# Questions about a minibinder's interface with a nuclear transport factor 2 family protein

The target is a nuclear transport factor 2 family protein from Microbacterium.

Target sequence: MDAIGREALTGIHQLERELVVRDFIALLNDRAHAELHPFLAENVVYRPSANKRVWGRPAVTRMIAELHEEFDQWTTHLESVAVCGDTVLTEQRLRLRLPGTSTVEVMGFASFRVAGAQISAWNQIHA

Starting minibinder sequence: MKFTLEKLASNDFLLRVSVGDKSAEYPITVPGDPGDESEKEVKRRYDAAEFTAVFLIFHFFFDNV

Predicted complex (target, then binder):
Amino acid sequence: MDAIGREALTGIHQLERELVVRDFIALLNDRAHAELHPFLAENVVYRPSANKRVWGRPAVTRMIAELHEEFDQWTTHLESVAVCGDTVLTEQRLRLRLPGTSTVEVMGFASFRVAGAQISAWNQIHA
Amino acid sequence: MKFTLEKLASNDFLLRVSVGDKSAEYPITVPGDPGDESEKEVKRRYDAAEFTAVFLIFHFFFDNV
């Protein structure tokens, strides 16, 4: 395989990692909790904030379901996406609504480590 | 989860939030001239307090759920 072919294969793998993250975010926006399972590594680590860690696919899935139960809108729009090796970096715009309130829009940034077709680390901040 | 956002003064609000047996109160002060009680400015201050309240409720959720 020549250098052009190897560069194309590298680009395909980077696109695949980006698509894993984009598809995962789309499932979150659809509140498709059961469909999240194949996107998360068994030993995934989710950091929903600087001071909190959630360990493992069952706990991450449960946290997401509880979050969606409390907020009647929690949707993420990806403004910018960059891939650096096996890490996908995202600039986000989030729309949040609690029952009986107006929708609030906040900025977010997250990194996702992708191994194969699965997210193994998800680090999130909100502003 | 349950919460209330109460106006205490022109620029001051109190957020009360609870889930199960856990609760918190968060004072919220928004910027603005307290002498300006125009309809537009009152709405802006409330909207700013609500934004802060949602963010504090989000923080409360992750600390207690």

All structures and binding effects described here are computed, not measured.

## The helix and the chain termini

Step 1. Would you expect the binder mutations Met1→Ile, Phe58→Asn and Phe61→Arg to loosen the starting design's hold on the target?

Prediction: Yes, it loosens greatly, so the start remains the baseline, the best design so far on which each step builds. Binder Met1 touches target Glu70, Phe58 rests against target Trp74 and His126, and Phe61 covers target Met63, Glu66, Leu67 and Glu70. The variant cannot be placed reliably. Trading aromatic rings for polar groups probably suits this largely hydrophobic surface poorly.

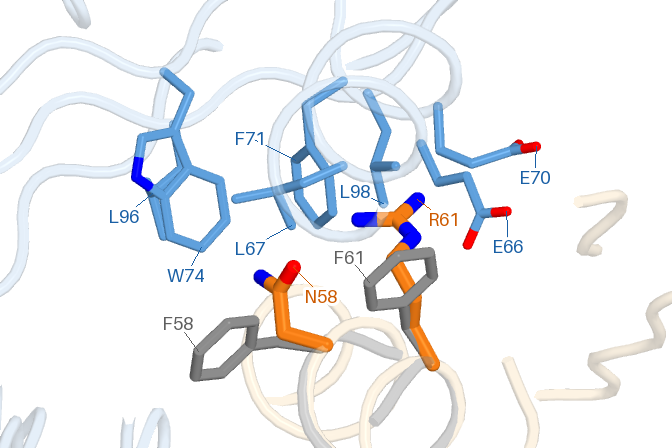
Phe61→Arg and Phe58→Asn laid onto the earlier pose near target Leu67, Glu70 and Trp74, with old side chains gray, new ones orange and target residues blue. Throughout, dashed lines are the polar contacts of just the one model drawn; the text counts only contacts that most of the models share.

Step 2. How do Met1→Gln and Ile57→Asn alter the interaction with the target?

Prediction: They diminish it, and neither is kept. In the baseline, Met1 lies against target Glu70 and hydrogen-bonds to it through the backbone, while Ile57 meets target Leu98. The new pose is uncertain, but an amide is plausibly a poorer partner for leucine than isoleucine is.

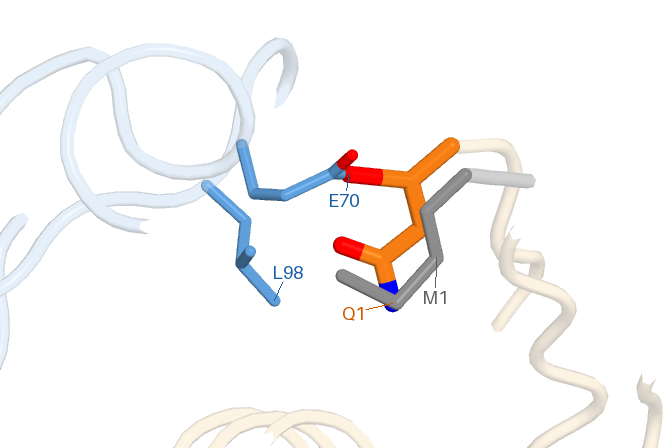
Met1→Gln, with target Glu70 and Leu98.

Step 3. Does Glu50→Tyr make the binder–target association less stable?

Prediction: No, stability is about the same, and the baseline keeps Glu50. This helix residue touches target Thr101 and Ser102, hydrogen-bonding to the serine's side chain and backbone. Tyrosine retains the backbone bond, bonds to Thr101 and reaches target Val104, in what looks like an even trade.

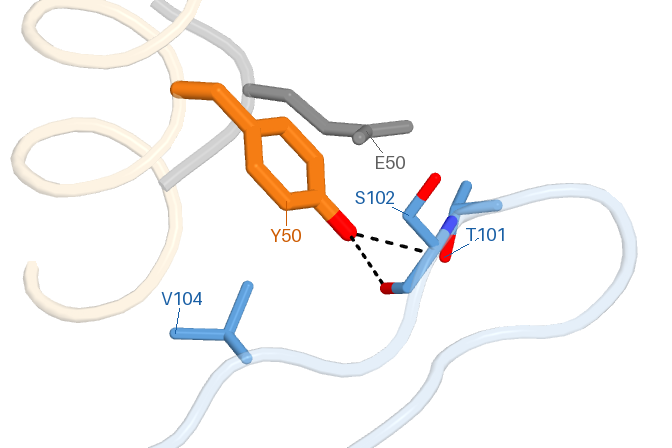
Glu50→Tyr beside target Thr101, Ser102 and Val104.

Step 4. Is the design a worse binder than the baseline after Val65→Ile?

Prediction: No, it binds about equally well, so valine stays. At the tip of the binder's tail, either side chain leans on target Glu66, and the extra carbon finds no new partner.

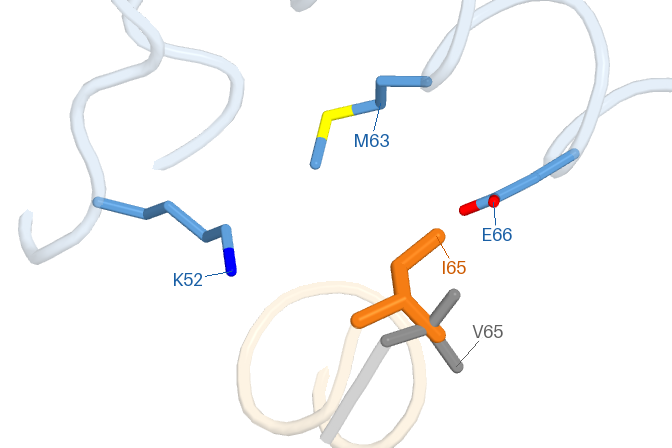
Val65→Ile near target Lys52, Met63 and Glu66.

Step 5. Is binding gained or reduced with Phe58→His and Val65→Asp?

Prediction: Sharply reduced, and the pair is dropped. With no dependable pose, only the old contacts offer clues. Histidine puts a more polar ring where Phe58 meets target Trp74 and His126, and aspartate brings negative charge to a position beside target Glu66. Either could be costly.

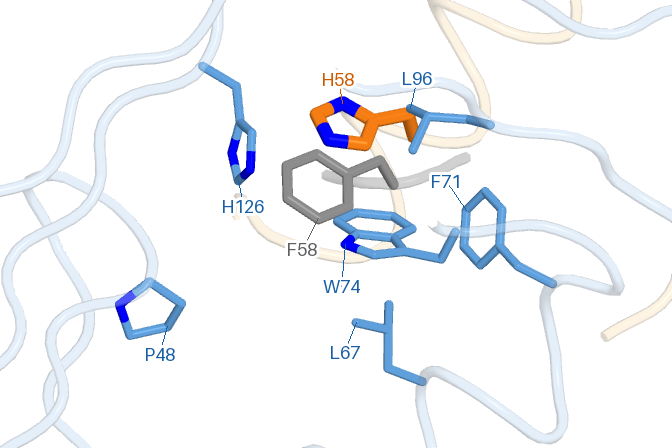
Phe58→His among target Phe71, Trp74, Leu96 and His126.

Step 6. Would Phe3→Ile, Phe55→Tyr and Phe61→Ile help or hurt the interaction?

Prediction: They hurt, and the baseline stands. Phe3, on the binder's first strand, contacts target Leu98 and Thr101. On the helix, Phe55 meets target His126 and Ala127, and Phe61 spans the target helix around Leu67. The isoleucines may cover less surface, but the variant's placement is unclear and no single mutation can be blamed.

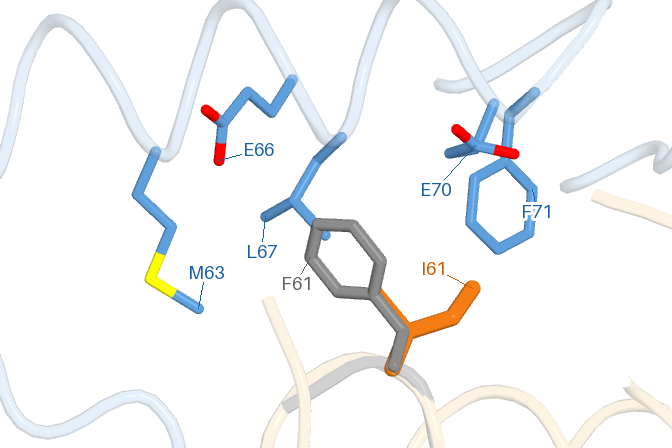
Phe61→Ile facing target Met63, Glu66, Leu67 and Glu70.

Step 7. Would you expect Phe3→Ile and Val65→Tyr to loosen the binder's hold?

Prediction: Yes, it loosens, and both are set aside. The strand loses the ring that lies on target Leu98 and Thr101, while the tail gains a bulky one where valine meets target Glu66. A poorer fit at either site is possible, though there is no trustworthy pose to check.

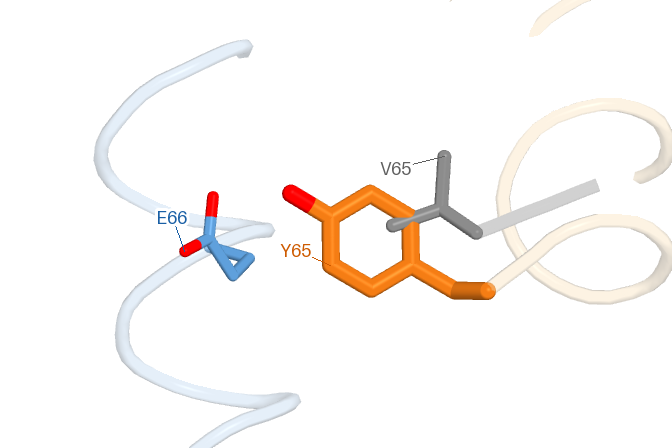
Val65→Tyr, with target Glu66.

Step 8. What do Phe62→Trp and Val65→Asn do to the interaction?

Prediction: They weaken it, leaving the baseline as it is. Binder Phe62 sits among target Pro48, Met63 and Leu67, with a backbone hydrogen bond to target Lys52. The new contacts are unresolved. Tryptophan may be too large for that space, although the polar replacement in the tail could also contribute.

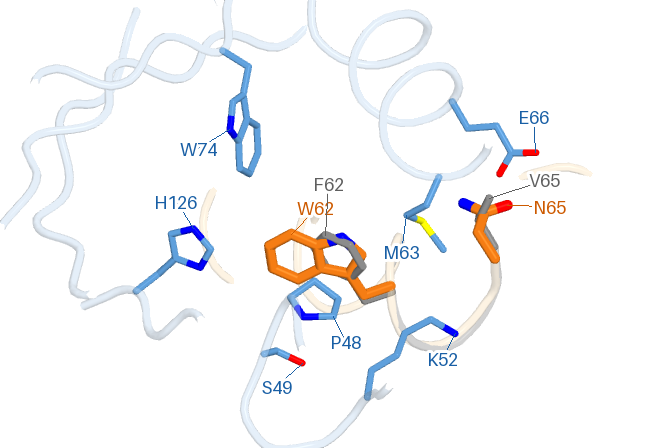
Phe62→Trp and Val65→Asn near target Pro48, Lys52, Met63 and Glu66.

Step 9. Do Met1→Asn and Phe51→Ile make the association less stable?

Prediction: Yes, it becomes less stable, and neither carries forward. Binder Phe51 lies across Val104 and Val106 on a target strand, and Met1 touches target Glu70. Isoleucine branches close to the backbone and may fit less comfortably, while asparagine has less reach than methionine. Without a reliable pose, both explanations are tentative.

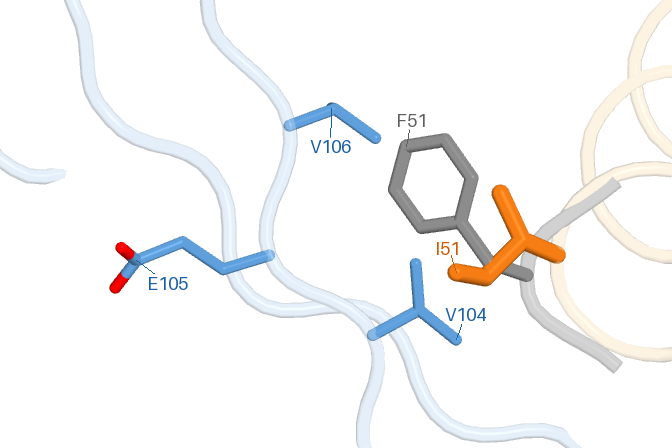
Phe51→Ile beside target Val104, Glu105 and Val106.

## The first strand and the helix face

Step 10. Does the design bind worse than the baseline after Phe3→Gln?

Prediction: No, it binds about the same, and Phe3 is retained. Glutamine still touches target Leu98 but lets go of Thr101. Binder Glu50 loses its contact with Thr101 and its bond to the side chain of target Ser102, while Phe62 settles against target Lys52. A ring at position 3 seems dispensable here.

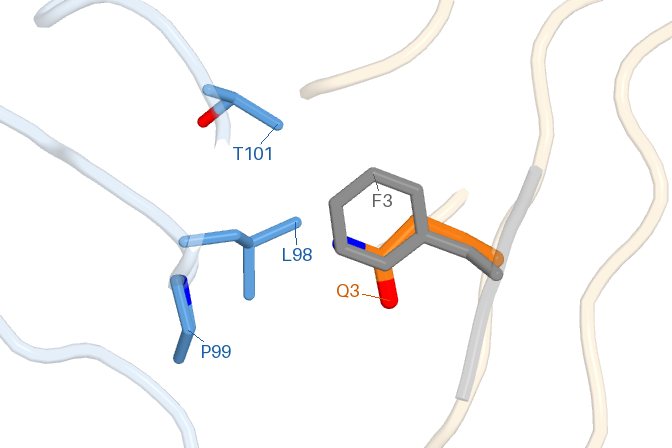
Phe3→Gln by target Leu98, Pro99 and Thr101.

Step 11. Is binding gained or reduced with Phe51→Gln and Phe58→Leu?

Prediction: Gained, by a wide margin, and this pair enters the baseline. Gln51 keeps the contact with target Val104, gives up Val106 and hydrogen-bonds to the backbone of target Glu105. Leu58 retains target Trp74 and His126 and adds Phe71. Target His126 now meets binder Phe62 in place of Phe55, and Val65 leaves target Glu66. An amide suits the exposed backbone of a strand, which may explain the gain, but this step does not separate the mutations.

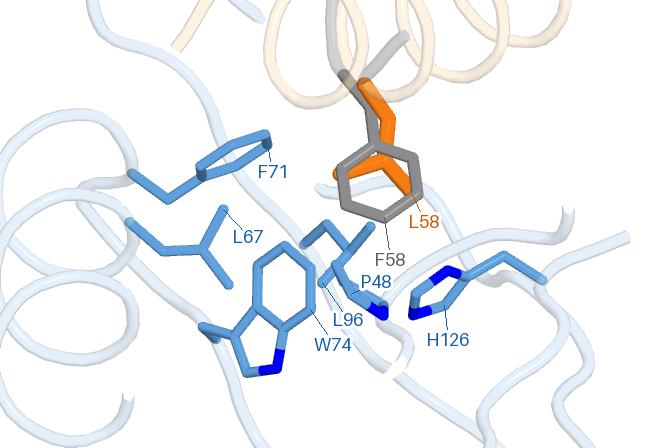
Phe58→Leu among target Phe71, Trp74 and His126.

Step 12. Would Phe3→Asp help or hurt the interaction?

Prediction: It hurts badly and is discarded. Aspartate keeps target Leu98 and loses Thr101. Binder Glu50 loses its bond to the target Ser102 backbone and Val54 parts from target Leu96, although Phe55 picks up target Val106 and Val65 regains Glu66. Neutral glutamine is tolerated with the same local contact in step 10, so the likely problem is a charge beside hydrophobic Leu98.

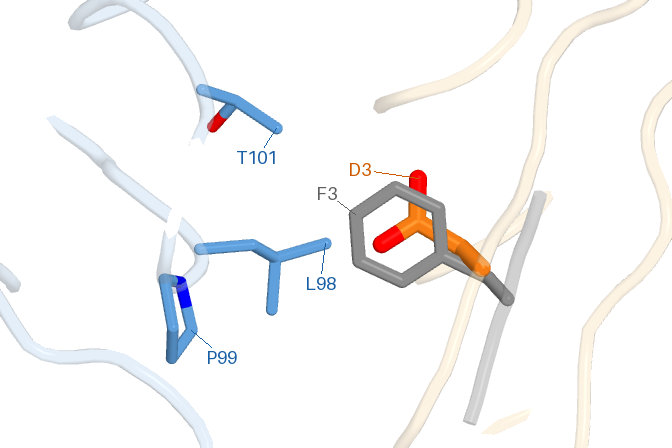
Phe3→Asp by target Leu98, Pro99 and Thr101.

Step 13. Would you expect Phe55→Ser and Val65→Glu to loosen the binder's hold?

Prediction: Yes, it loosens, so the baseline is unchanged. Where Phe55 rests on target Ala127, serine only grazes it. Val65 has a backbone hydrogen bond to target Lys52, whereas Glu65 finds no lasting partner, and binder Phe61 also slips off target Glu70. Thinner helix packing and a released tail may both matter.

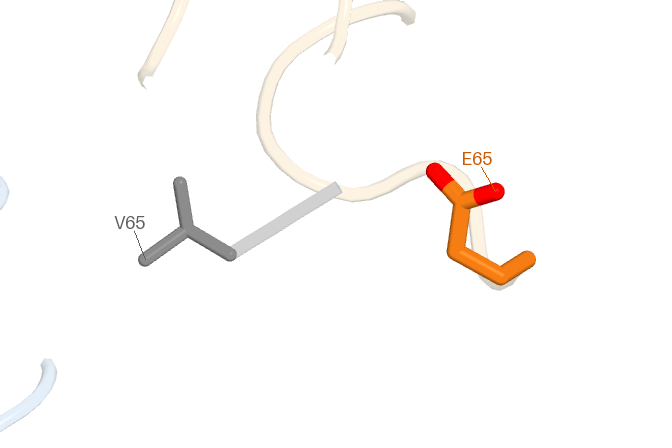
Val65→Glu, with the old binder laid onto the new pose and no target residue near enough to draw.

Step 14. How do Phe3→Trp, Phe55→Val and Phe62→Leu alter the interaction?

Prediction: They enhance it, and all three join the baseline. Trp3 keeps target Leu98 and Thr101, while Val55 only brushes target Val104, Val106 and Ala127. Leu62 holds target Pro48, Leu67 and His126 but gives up Ser49, Met63 and the backbone bond to Lys52. Binder Val54 shifts from target Leu96 to Leu98 and Thr101, and Leu58 reaches Leu96. Hydrogen bonds from Glu50 to the target Ser102 side chain and from Gln51 to target Glu105 disappear, so the joint benefit may come from better nonpolar fit.

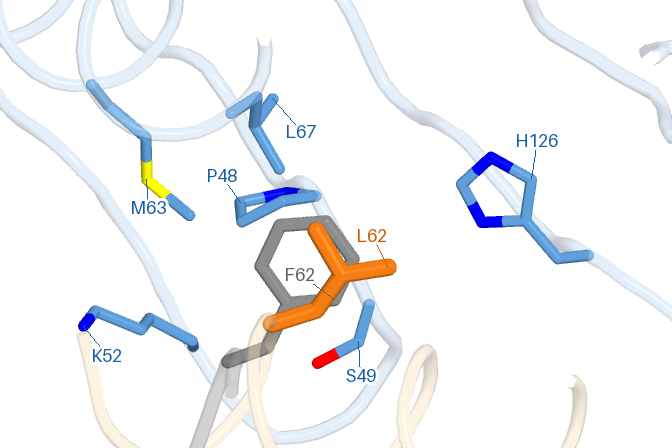
Phe62→Leu among target Pro48, Met63, Leu67 and His126.

## The helix's C-terminal turns and the tail

Step 15. Does Val65→Ile make the association less stable on this baseline?

Prediction: No, stability hardly changes, and Val65 stays. Both residues make the backbone hydrogen bond to target Lys52. The side chain exchanges target Glu66 for Met63, apparently to no advantage.

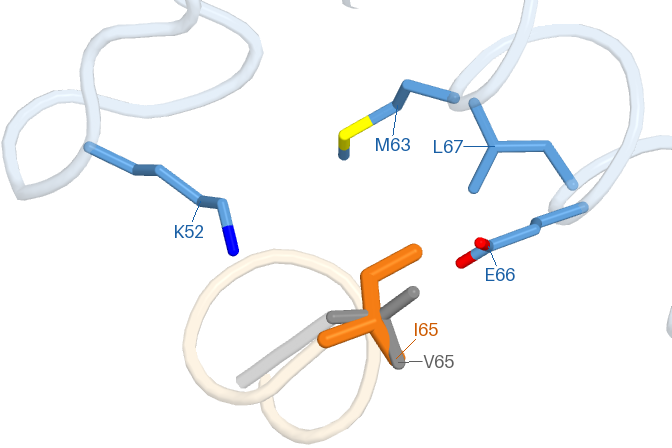
Val65→Ile near target Lys52, Met63, Glu66 and Leu67.

Step 16. Is the design a worse binder than the baseline after Leu58→Phe?

Prediction: No, it binds better and becomes the baseline. The ring keeps leucine's contacts with target Phe71, Trp74, Leu96 and His126 and extends to Leu67, probably filling this aromatic-rich pocket more completely. Binder Val54 regains target Leu96, Val55 settles on target Val106, and His59 bonds to the target Ala127 backbone, while Glu50 loses its bond to the target Ser102 backbone. This reversal suggests that Gln51 drives the gain in step 11, although the surrounding residues now differ.

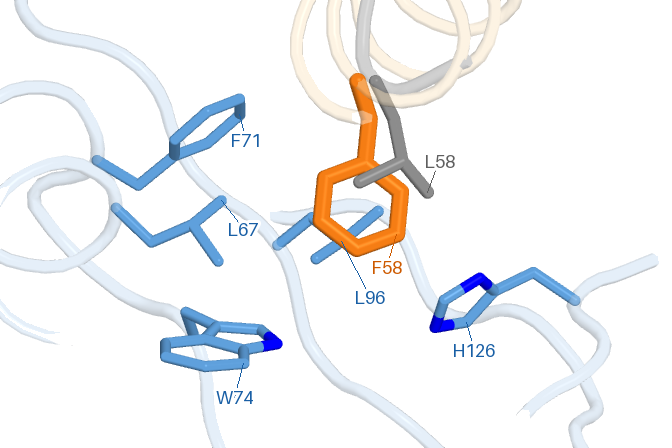
Leu58→Phe among target Leu67, Phe71, Trp74, Leu96 and His126.

Step 17. Is binding gained or reduced with His59→Arg and Leu62→Phe?

Prediction: Greatly reduced, and neither is adopted. Arg59 preserves the bond to the target Ala127 backbone but loses histidine's contact with target His126. Phe62 keeps target Pro48 and Leu67 and adds Tyr46, Met63, His126 and a backbone bond to Lys52. Meanwhile, binder Asp63 loses its bond to target Asn51, and Val65 leaves target Glu66. The larger ring may displace its neighbors, but the contacts do not readily explain so large a drop.

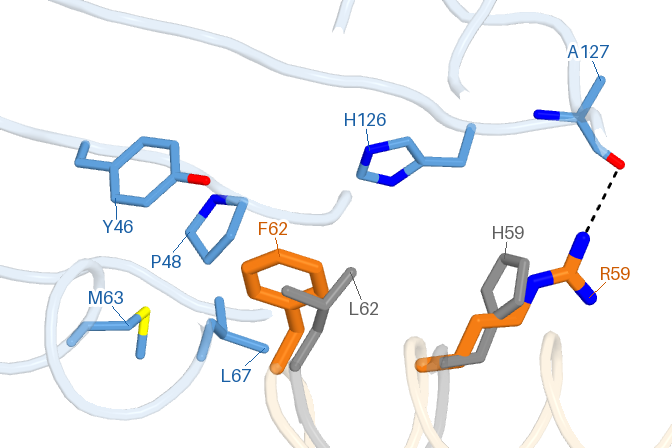
Leu62→Phe and His59→Arg, with target Tyr46, Pro48, His126 and Ala127.

Step 18. Would Phe58→Trp, Phe61→Glu and Asp63→Tyr help or hurt the interaction?

Prediction: They hurt severely, and the baseline holds. Trp58 reaches target Leu94 and Val106 at the expense of Leu67 and Trp74. Glu61 loses target Glu66 and Phe71 and brings a like charge close to Glu70. Tyr63 merely leans on target Ser49, where aspartate hydrogen-bonds to Ser49 and Asn51. Binder His59 also releases target His126 and Ala127, and Val54 leaves target Leu96. Crowding, repulsion and lost hydrogen bonds could all contribute.

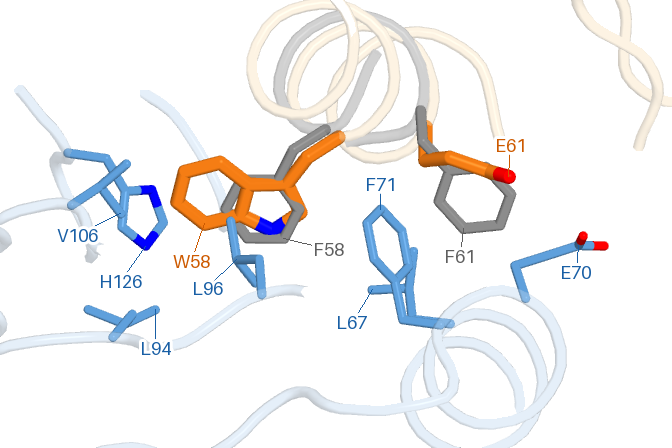
Phe58→Trp and Phe61→Glu near target Leu67, Glu70, Phe71 and Leu94.

## The interface as a whole

The best design comes from step 16 and is predicted to bind far better than the start. It carries Phe3→Trp, Phe51→Gln, Phe55→Val and Phe62→Leu.

Final sequence: MKWTLEKLASNDFLLRVSVGDKSAEYPITVPGDPGDESEKEVKRRYDAAEQTAVVLIFHFFLDNV

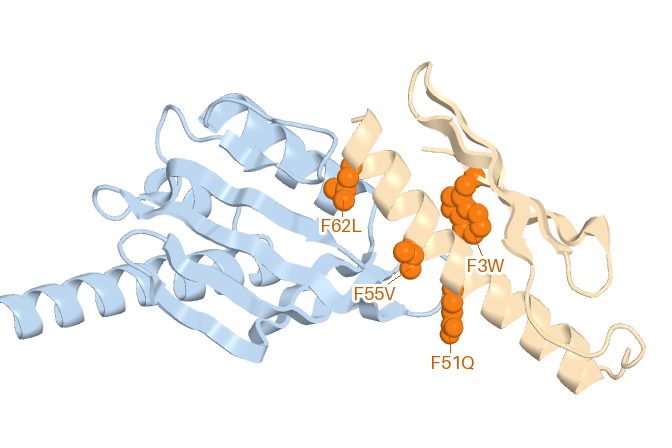
The final complex, with the target pale blue, the binder pale orange and the side chains that differ from the start as orange spheres.

What does this target want from a binder?

The predictions favor a hydrophobic helix face with well-matched side chain sizes. At its center, binder Phe58 outperforms leucine in the pocket formed by target Leu67, Phe71, Trp74, Leu96 and His126. Phe61 covers the neighboring target helix, and Leu62 meets target Pro48 and Leu67. Binder Trp3, Val54 and Ile57 gather around target Leu98, while Val55 touches target Val106. Trp3, Val55 and Leu62 are supported only as a group.

Around that core, the favored design uses polar side chains: Gln51 beside target Val104, His59 at target His126 and Ala127, and Asp63 bonded to target Ser49 and Asn51. Binder position 50 accepts glutamate or tyrosine, and position 65 valine or isoleucine.

The clearest thing to avoid is aspartate at binder position 3. On the less direct evidence of combined mutations, the predictions also disfavor polar or oversized residues at 58, charge at 61, tryptophan at 62 and an acidic residue at 65.